User: The target is a type II toxin-antitoxin system RelE/ParE family toxin, and the binder is a nanobody, numbered sequentially along its chain.

Target: MRPVFWSEEARQDYFEILHYIASDNPFAAERIVDAIEEAGNELSQFATGRPGRVAGTYEKLVIGLPYIVAYSITSKGGREVISILRVIHMARDWPAGEWPE

Starting nanobody: QVQLVESGGGSVQAGGSLRLSCAASGYTLFIKDMGWFRQAPGKEREGVAALRVKDGTTYYADSVKGRFTVSLDNAKNTVYLQMNSLKPEDTALYYCAAALLSLNEEEITSPYDYWGQGTQVTVSA

Modelled complex:
């Protein structure tokens, strides 16, 4: 089991998704951001993402939702650590090798 | 946005009690954890107590265990800190904080997203 850390950027992505949806439907927003959090935290047991578009990263689809969790796996003191780097809506245009702004 | 407003601070003699309140407003449905922090002049801010909204699990700094109790009133979106057996070293500005991602650590030092302005607690000998 690997520690999972949410970067500042990923936390900001999470908040922006929450705010965007909650302005229209607060209960849908809650369910959606809970699913995103769960998908990210599941990486502690199952690093099931595929290689990401940004070199050195991986991407995991949030099942049933149009969101991707981008993360890296690093080694710290002989222990793998999951760093969640971004949370991105799949409809965003993605330049090759980059995350959307 | 979440706004947090603390109240209940004041001056008290050592051995006394105070109850702090933190009223949350805004996106309160999305708050996963709430915590209390304190900062004495010239010192770093330190975690005091935290509460998980989902199941009521609480965490305490060793320095306050057995003396302080954190609790939540979901109907009022208000977290409380009951402070008993107060000591001069408890003198500090006390802050309420809220997190939109669940704390998954045993410590109360995880990142929090929203902070109040603080309420002063002064404990005289």
């Amino acid at each position: 089991m690997r520690p999972v850390f949410w970067s500042e950027e990923a936390r900001q992505d999470y908040f922006e998704i929450l705010h965007y949806i909650a302005s229209d439907n607060p209960f849908a927003a809650e369910r959606i951001v809970d699913a995103i959090e769960e998908a990210g935290n599941e990486l502690s047991q199952f690093a099931t993402g595929r290689p990401g578009r940004v070199a050195g990263t991986y991407e995991k689809l949030v099942i049933g939702l149009p969101y991707i969790v981008a993360y890296s796996i690093t080694s710290k003191g002989g222990r793998e650590v999951i760093s969640i780097l971004r949370v991105i809506h799949m409809a965003r245009d993605w330049p090759a090798g980059e995350w959307p702004e | 946005q979440v706004q947090l407003v603390e109240s209940g601070g004041g001056s008290v003699q050592a051995g006394g009690s105070l109850r702090l309140s933190c009223a949350a407003s805004g996106y309160t449905l999305f708050i996963k954890d709430m915590g209390w922090f304190r900062q004495a002049p010239g010192k770093e801010r330190e975690g005091v107590a935290a509460l998980r909204v989902k199941d009521g699990t609480t965490y305490y700094a060793d320095s306050v265990k057995g003396r302080f109790t954190v609790s939540l009133d979901n109907a009022k979106n208000t977290v409380y800190l009951q402070m008993n057996s107060l000591k001069p070293e408890d003198t500090a500005l006390y802050y309420c904080a809220a997190a939109l991602l669940s704390l998954n650590e045993e410590e109360i030092t995880s990142p929090y997203d929203y902070w109040g302005q603080g309420t002063q607690v002064t404990v005289s000998a």

Reply: All structures and outcomes here come from computational prediction, with no assay behind them.

User: How does L101F change binding to the target?

Reply: It is predicted to erode binding. The binder's Leu101, in CDR3, nestles against the target's Trp6, Arg11, Tyr14 and Glu37. With phenylalanine, the complex cannot be modelled reliably. A rigid ring may fit poorly in the space leucine fills.

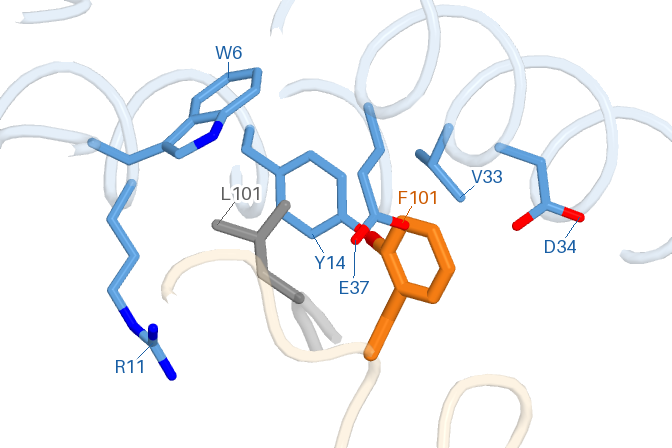
L101F beside the target's Trp6, Arg11, Tyr14 and Glu37, with the old side chain gray, the new one orange and target residues blue. Dashes in these pictures mark polar contacts in a single prediction; the text follows the consensus of the predictions, so the two can differ.

User: Does S102K+Y114V make the binder stick better?

Reply: No, predicted binding gets worse. The binder's Ser102 hydrogen-bonds to the target's Glu37 through both backbone and side chain, while its Tyr114 has no lasting contact. The variant's placement is uncertain. Lysine could complement glutamate's charge yet be too long here, but either mutation may be responsible.

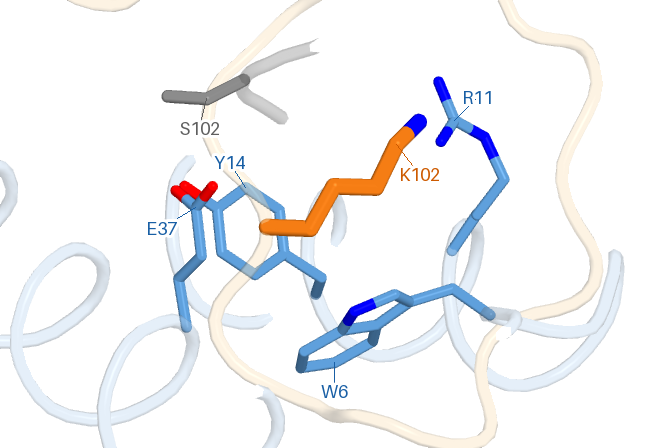
S102K laid onto the earlier design's pose, near the target's Tyr14 and Glu37.

User: Would L29I tighten or loosen the grip?

Reply: Neither, according to the prediction. In CDR1, the binder's Leu29 rests against the target's Phe27 and Glu30, whereas isoleucine reaches only Glu30. Elsewhere, the binder's Glu106 gains a salt bridge to the target's Arg79, which might offset the loss. The starting design remains the baseline.

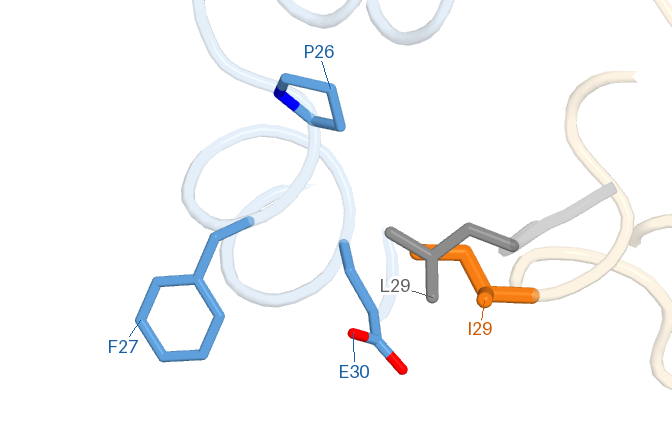
L29I with the target's Pro26, Phe27 and Glu30.

User: What consequence does F30M have for binding?

Reply: Binding is expected to weaken. The binder's Phe30 in CDR1 lies across the target's Leu18, Ala22, Pro26, Ala29 and Glu30, a largely nonpolar, helical patch. Methionine leaves no dependable pose. It is hydrophobic too, but a thin, flexible chain probably cannot cover this surface as a flat ring does.

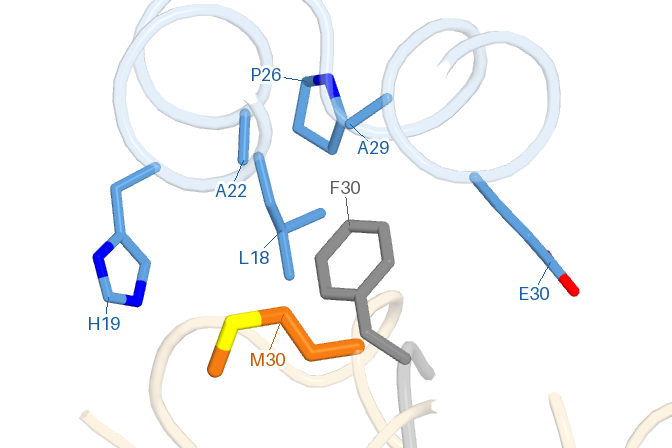
F30M among the target's Leu18, Ala22, Pro26, Ala29 and Glu30.

User: True or false: K32F strengthens binding.

Reply: False; modelled binding gets weaker. The binder's Lys32 in CDR1 forms salt bridges with the target's Asp34 and Glu37. Phenylalanine has no charge to offer these acidic residues, which plausibly explains the decline and the uncertain docking.

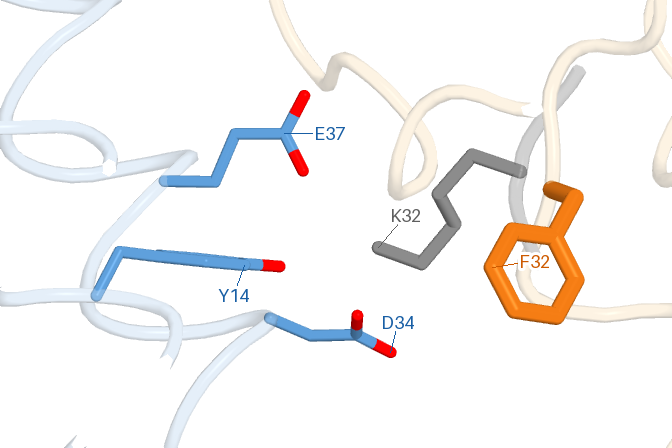
K32F laid onto the earlier design's pose, beside the target's Asp34 and Glu37.

User: Is F30W a gain, a loss or neutral?

Reply: A predicted loss. Tryptophan keeps the binder's position 30 aromatic, but its contacts cannot be established. Since methionine also does worse, the patch around the target's Leu18 and Ala29 seems to favor phenylalanine's particular size and shape.

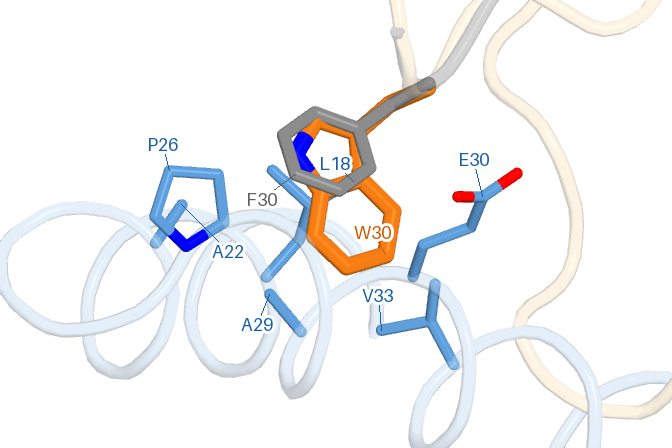
F30W laid onto the earlier design's pose, near the target's Leu18, Ala22, Pro26 and Ala29.

User: What does L29F+L100S do to binding?

Reply: It lowers predicted binding, and the pose becomes unreliable. The binder's Leu100 in CDR3 touches the target's Phe15 and makes a backbone hydrogen bond to Tyr14. Serine could keep that bond but offers little nonpolar surface. Phenylalanine at binder position 29 might also crowd the target's Phe27, and these effects cannot be separated.

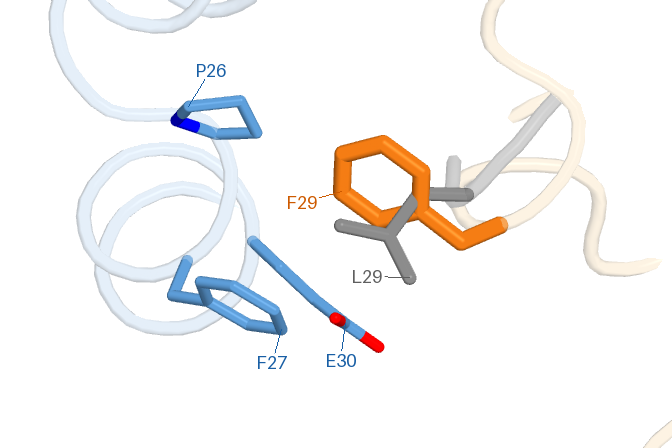
L29F with the target's Pro26, Phe27 and Glu30.

User: Does D55S+S110R help the binder hold on?

Reply: Yes, it improves predicted binding and becomes the baseline. Neither binder position, 55 in CDR2 or 110 in CDR3, keeps contact with the target before or after, though the binder's Glu106 now leans on the target's Phe5. The pair makes the nanobody more positive, which could suit the acidic target face or shift CDR3. Neither mutation can be credited alone.

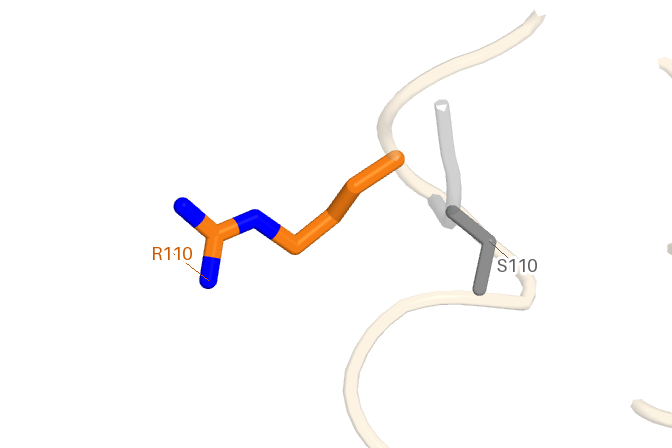
S110R, with no target residue close enough to be drawn.

User: Would A99Q+L103V tighten or loosen the grip?

Reply: Loosen it considerably, in the model. The binder's Ala99 and Leu103 only graze the target's Arg11, and the variant has no trustworthy pose. Such light contacts do not explain the drop. A larger residue at 99 or a beta-branched one at 103 may distort CDR3.

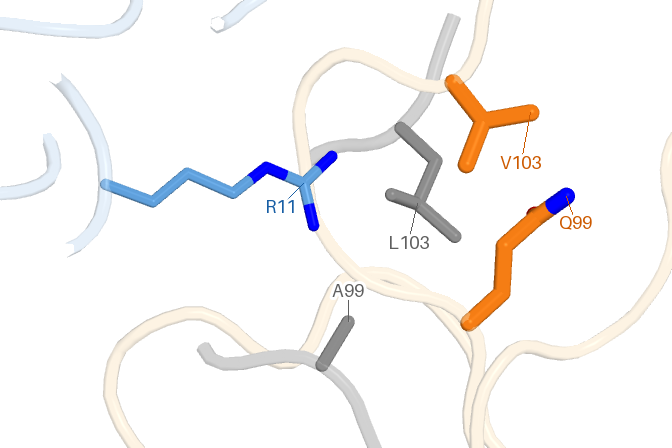
A99Q and L103V near the target's Arg11.

User: What follows for binding from L101I+E106Y?

Reply: Predicted binding becomes weaker, with the binder's position left in doubt. Isoleucine branches closer to the backbone than leucine, which may spoil the fit against the target's Trp6 and Tyr14. Tyrosine also replaces the binder glutamate that touches the target's Phe5, so the cause is ambiguous.

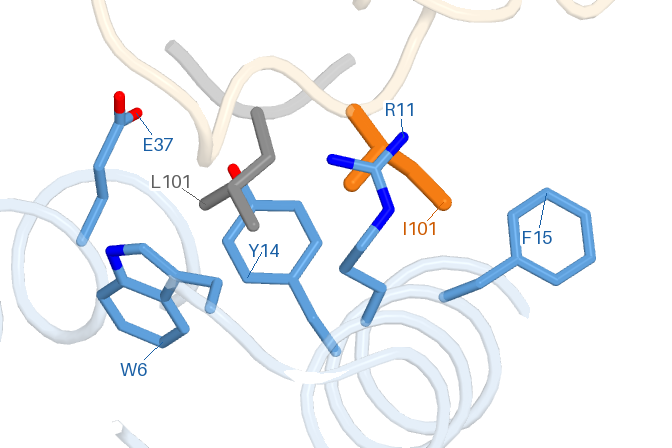
L101I with the target's Trp6, Arg11, Tyr14 and Glu37.

User: True or false: L29I strengthens binding on the current baseline.

Reply: False; computed binding is essentially unchanged, and the baseline keeps leucine. Isoleucine again retains the target's Glu30 and gives up Phe27. No new salt bridge appears this time, suggesting that the Phe27 contact simply contributes little.

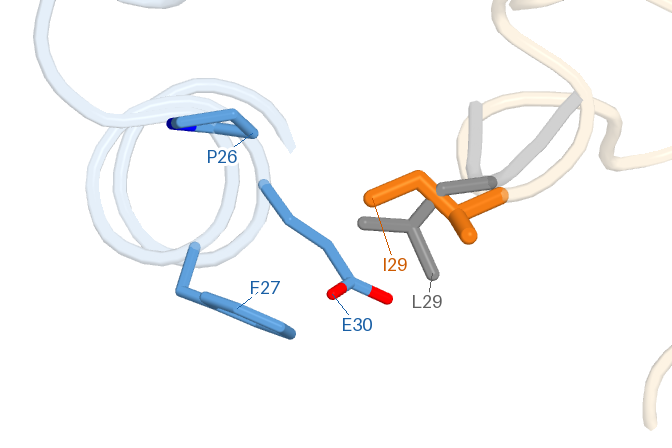
L29I beside the target's Pro26, Phe27 and Glu30.

User: Label L29Y+A99D as gain, loss or neutral.

Reply: A large predicted loss, with no clear binding arrangement. Tyrosine adds bulk where the binder meets the target's Phe27 and Glu30, and aspartate puts a charge at the base of CDR3, near the target's Arg11. Both designs that replace the binder's Ala99 fall sharply, hinting that it needs to stay small, but each carries another mutation.

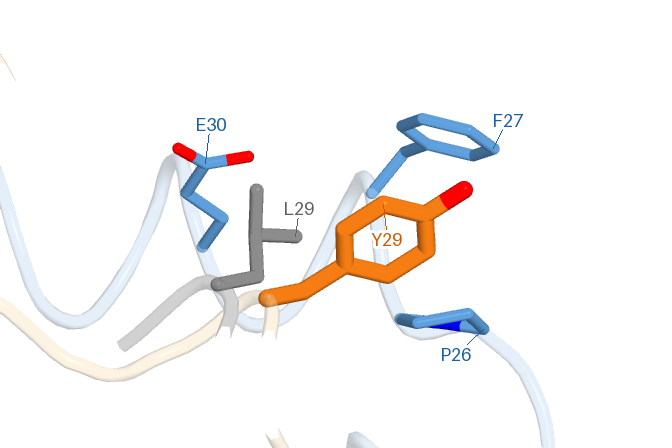
L29Y near the target's Pro26, Phe27 and Glu30.

User: How does N104Y affect binding?

Reply: It is expected to erode binding. The binder's Asn104 in CDR3 hydrogen-bonds to the backbone of the target's Val4 and sits against Phe5, both in a strand. Tyrosine gives no credible pose. A short amide suits an exposed strand backbone, and a long aromatic side chain probably cannot reproduce that bond.

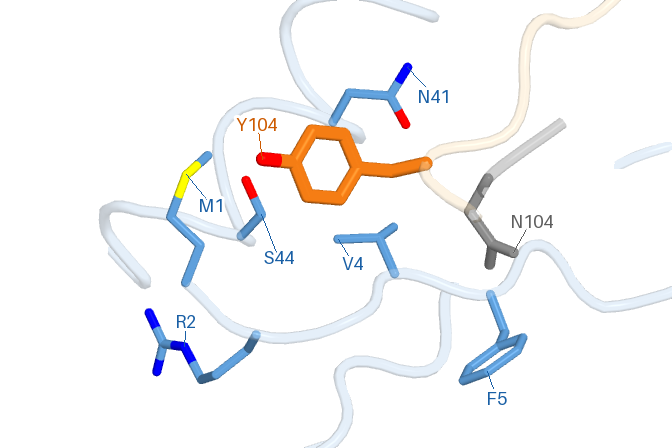
N104Y beside the target's Val4 and Phe5.

User: Does L100M make the binder stick better?

Reply: No, it makes predicted binding worse. In this baseline, the binder's Leu100 has only its backbone hydrogen bond to the target's Tyr14. Methionine keeps that bond and adds contact with Phe15, so the contacts do not account for the decline. Ordering a more flexible side chain may carry a cost.

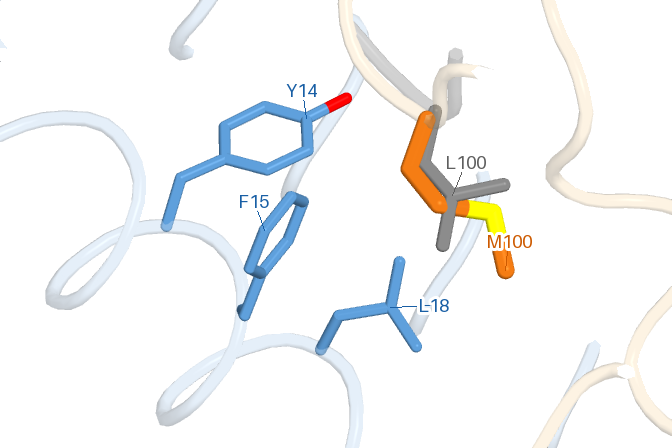
L100M with the target's Tyr14, Phe15 and Leu18.

User: Would E107P tighten or loosen the grip?

Reply: The prediction is that it loosens it. The binder's Glu107 in CDR3 lies against the target's Phe5, and with proline the docking is unresolved. Proline removes the long side chain and the backbone NH, so it may both lose that contact and bend the loop.

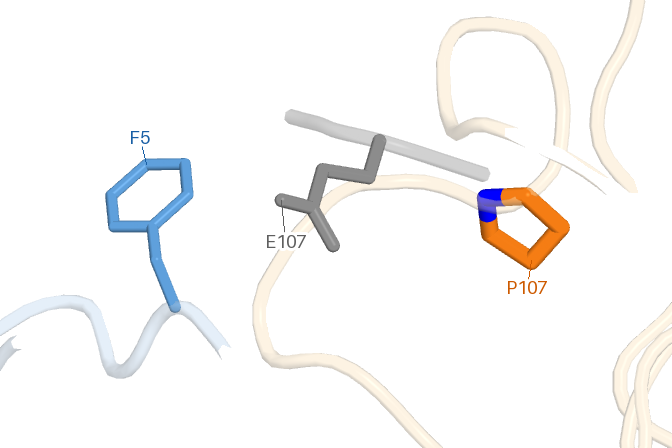
E107P laid onto the earlier design's pose, near the target's Phe5.

User: What consequence does L101T have?

Reply: Modelled binding becomes much weaker, and the pose cannot be trusted. Threonine is shorter and more polar than the binder's Leu101, so it likely leaves the space by the target's Trp6 and Tyr14 underfilled. Together with the phenylalanine result, this points to a site that is selective about shape.

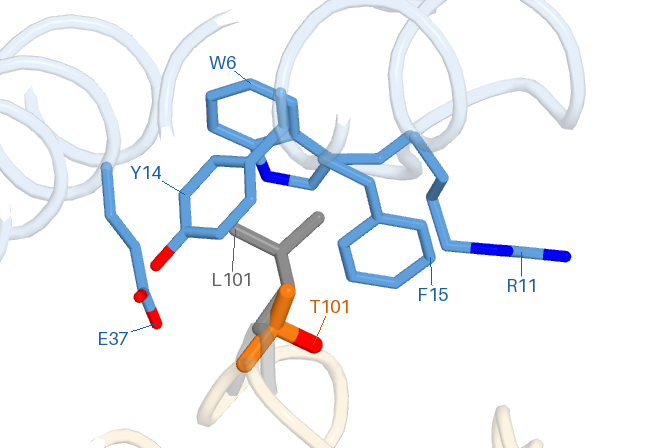
L101T among the target's Trp6, Arg11, Tyr14 and Glu37.

User: True or false: P111T strengthens binding.

Reply: True; predicted binding improves greatly, and this design becomes the baseline. The binder's Pro111 only brushes the target's Arg11 by this stage, and threonine makes no persistent contact. Elsewhere, the binder's Leu29 now meets the target's Pro26. That hardly explains so large a gain; releasing proline's backbone constraint may let CDR3 settle better.

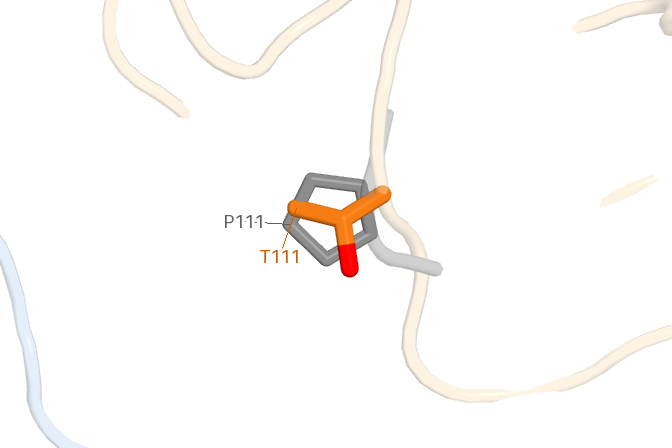
P111T, with no target residue near enough to be shown.

User: Is L101M a gain, a loss or neutral?

Reply: A large loss, as computed. In this baseline, the binder's Leu101 contacts the target's Trp6, Tyr14 and Glu37. Methionine keeps the aromatic partners but trades Glu37 for Arg11, and the binder's Glu107 comes away from the target's Phe5. Even a hydrophobic residue of similar size seems unable to seat the loop as leucine does.

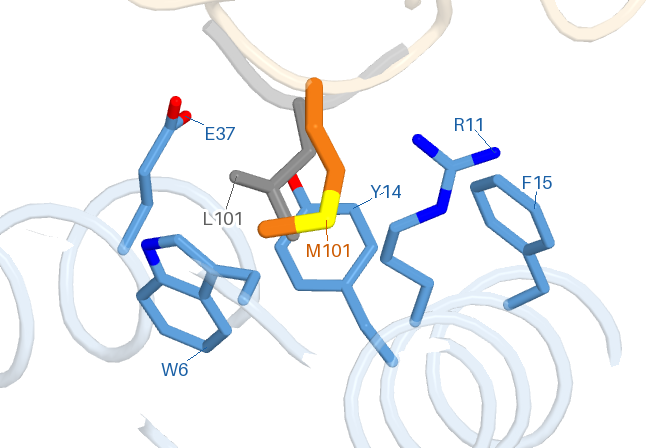
L101M with the target's Trp6, Arg11, Tyr14 and Glu37.

User: How does S102G change binding?

Reply: It boosts predicted binding and is carried forward. Glycine gives up serine's side-chain hydrogen bond to the target's Glu37 but keeps the backbone one. The binder's Tyr27 recovers a hydrogen bond to the target's His19 that had lapsed since the start, while its Leu100 loses the backbone bond to the target's Tyr14. The serine hydroxyl appears dispensable, and glycine may allow a more comfortable turn.

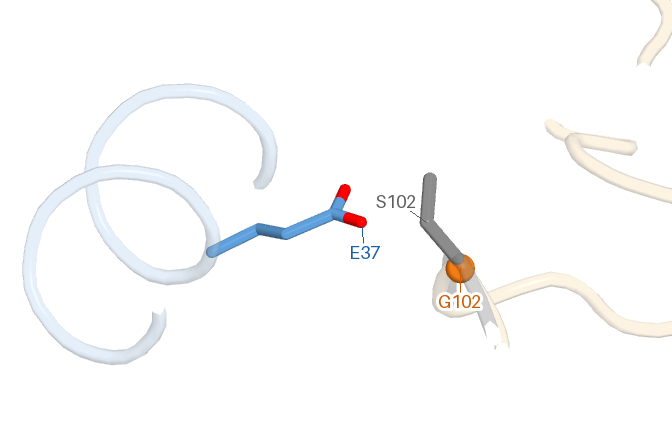
S102G beside the target's Glu37.

User: Which design is best overall, and what does this target want from a binder?

Reply: The best is D55S+S102G+S110R+P111T, predicted to bind far better than the start, with a confidently modelled interface.

Its sequence: QVQLVESGGGSVQAGGSLRLSCAASGYTLFIKDMGWFRQAPGKEREGVAALRVKSGTTYYADSVKGRFTVSLDNAKNTVYLQMNSLKPEDTALYYCAAALLGLNEEEITRTYDYWGQGTQVTVSA

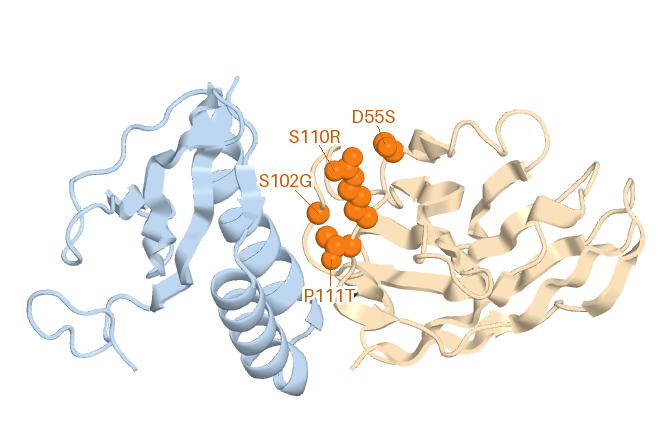
The whole final complex, with the target pale blue, the binder pale orange and the side chains that differ from the start as orange spheres.

In CDR1, the predictions favor phenylalanine at 30 for the target's nonpolar patch around Leu18, and a positive lysine at 32 for the target's Asp34 and Glu37. The binder's Tyr27 hydrogen-bonds to the target's His19, while its position 29 accepts leucine or isoleucine.

In CDR3, they favor leucine at 101 against the target's Trp6 and Tyr14, leucine at 100 by the target's Phe15, and glycine at 102, whose backbone bonds to the target's Glu37. The binder's Asn104 supplies a short amide for the target's Val4 backbone, and its Glu106 and Glu107 lie against the target's Phe5. The binder's Asp113, never varied, pairs with the target's Arg11.

The predictions argue against reshaping the binder's Phe30, Leu100 or Leu101, putting aromatics at 32 or 104, placing proline at 107 and, less certainly, enlarging Ala99. They favor keeping those side chains and making changes that add no direct contact, such as threonine for proline at 111 and the pairing of Ser55 with Arg110.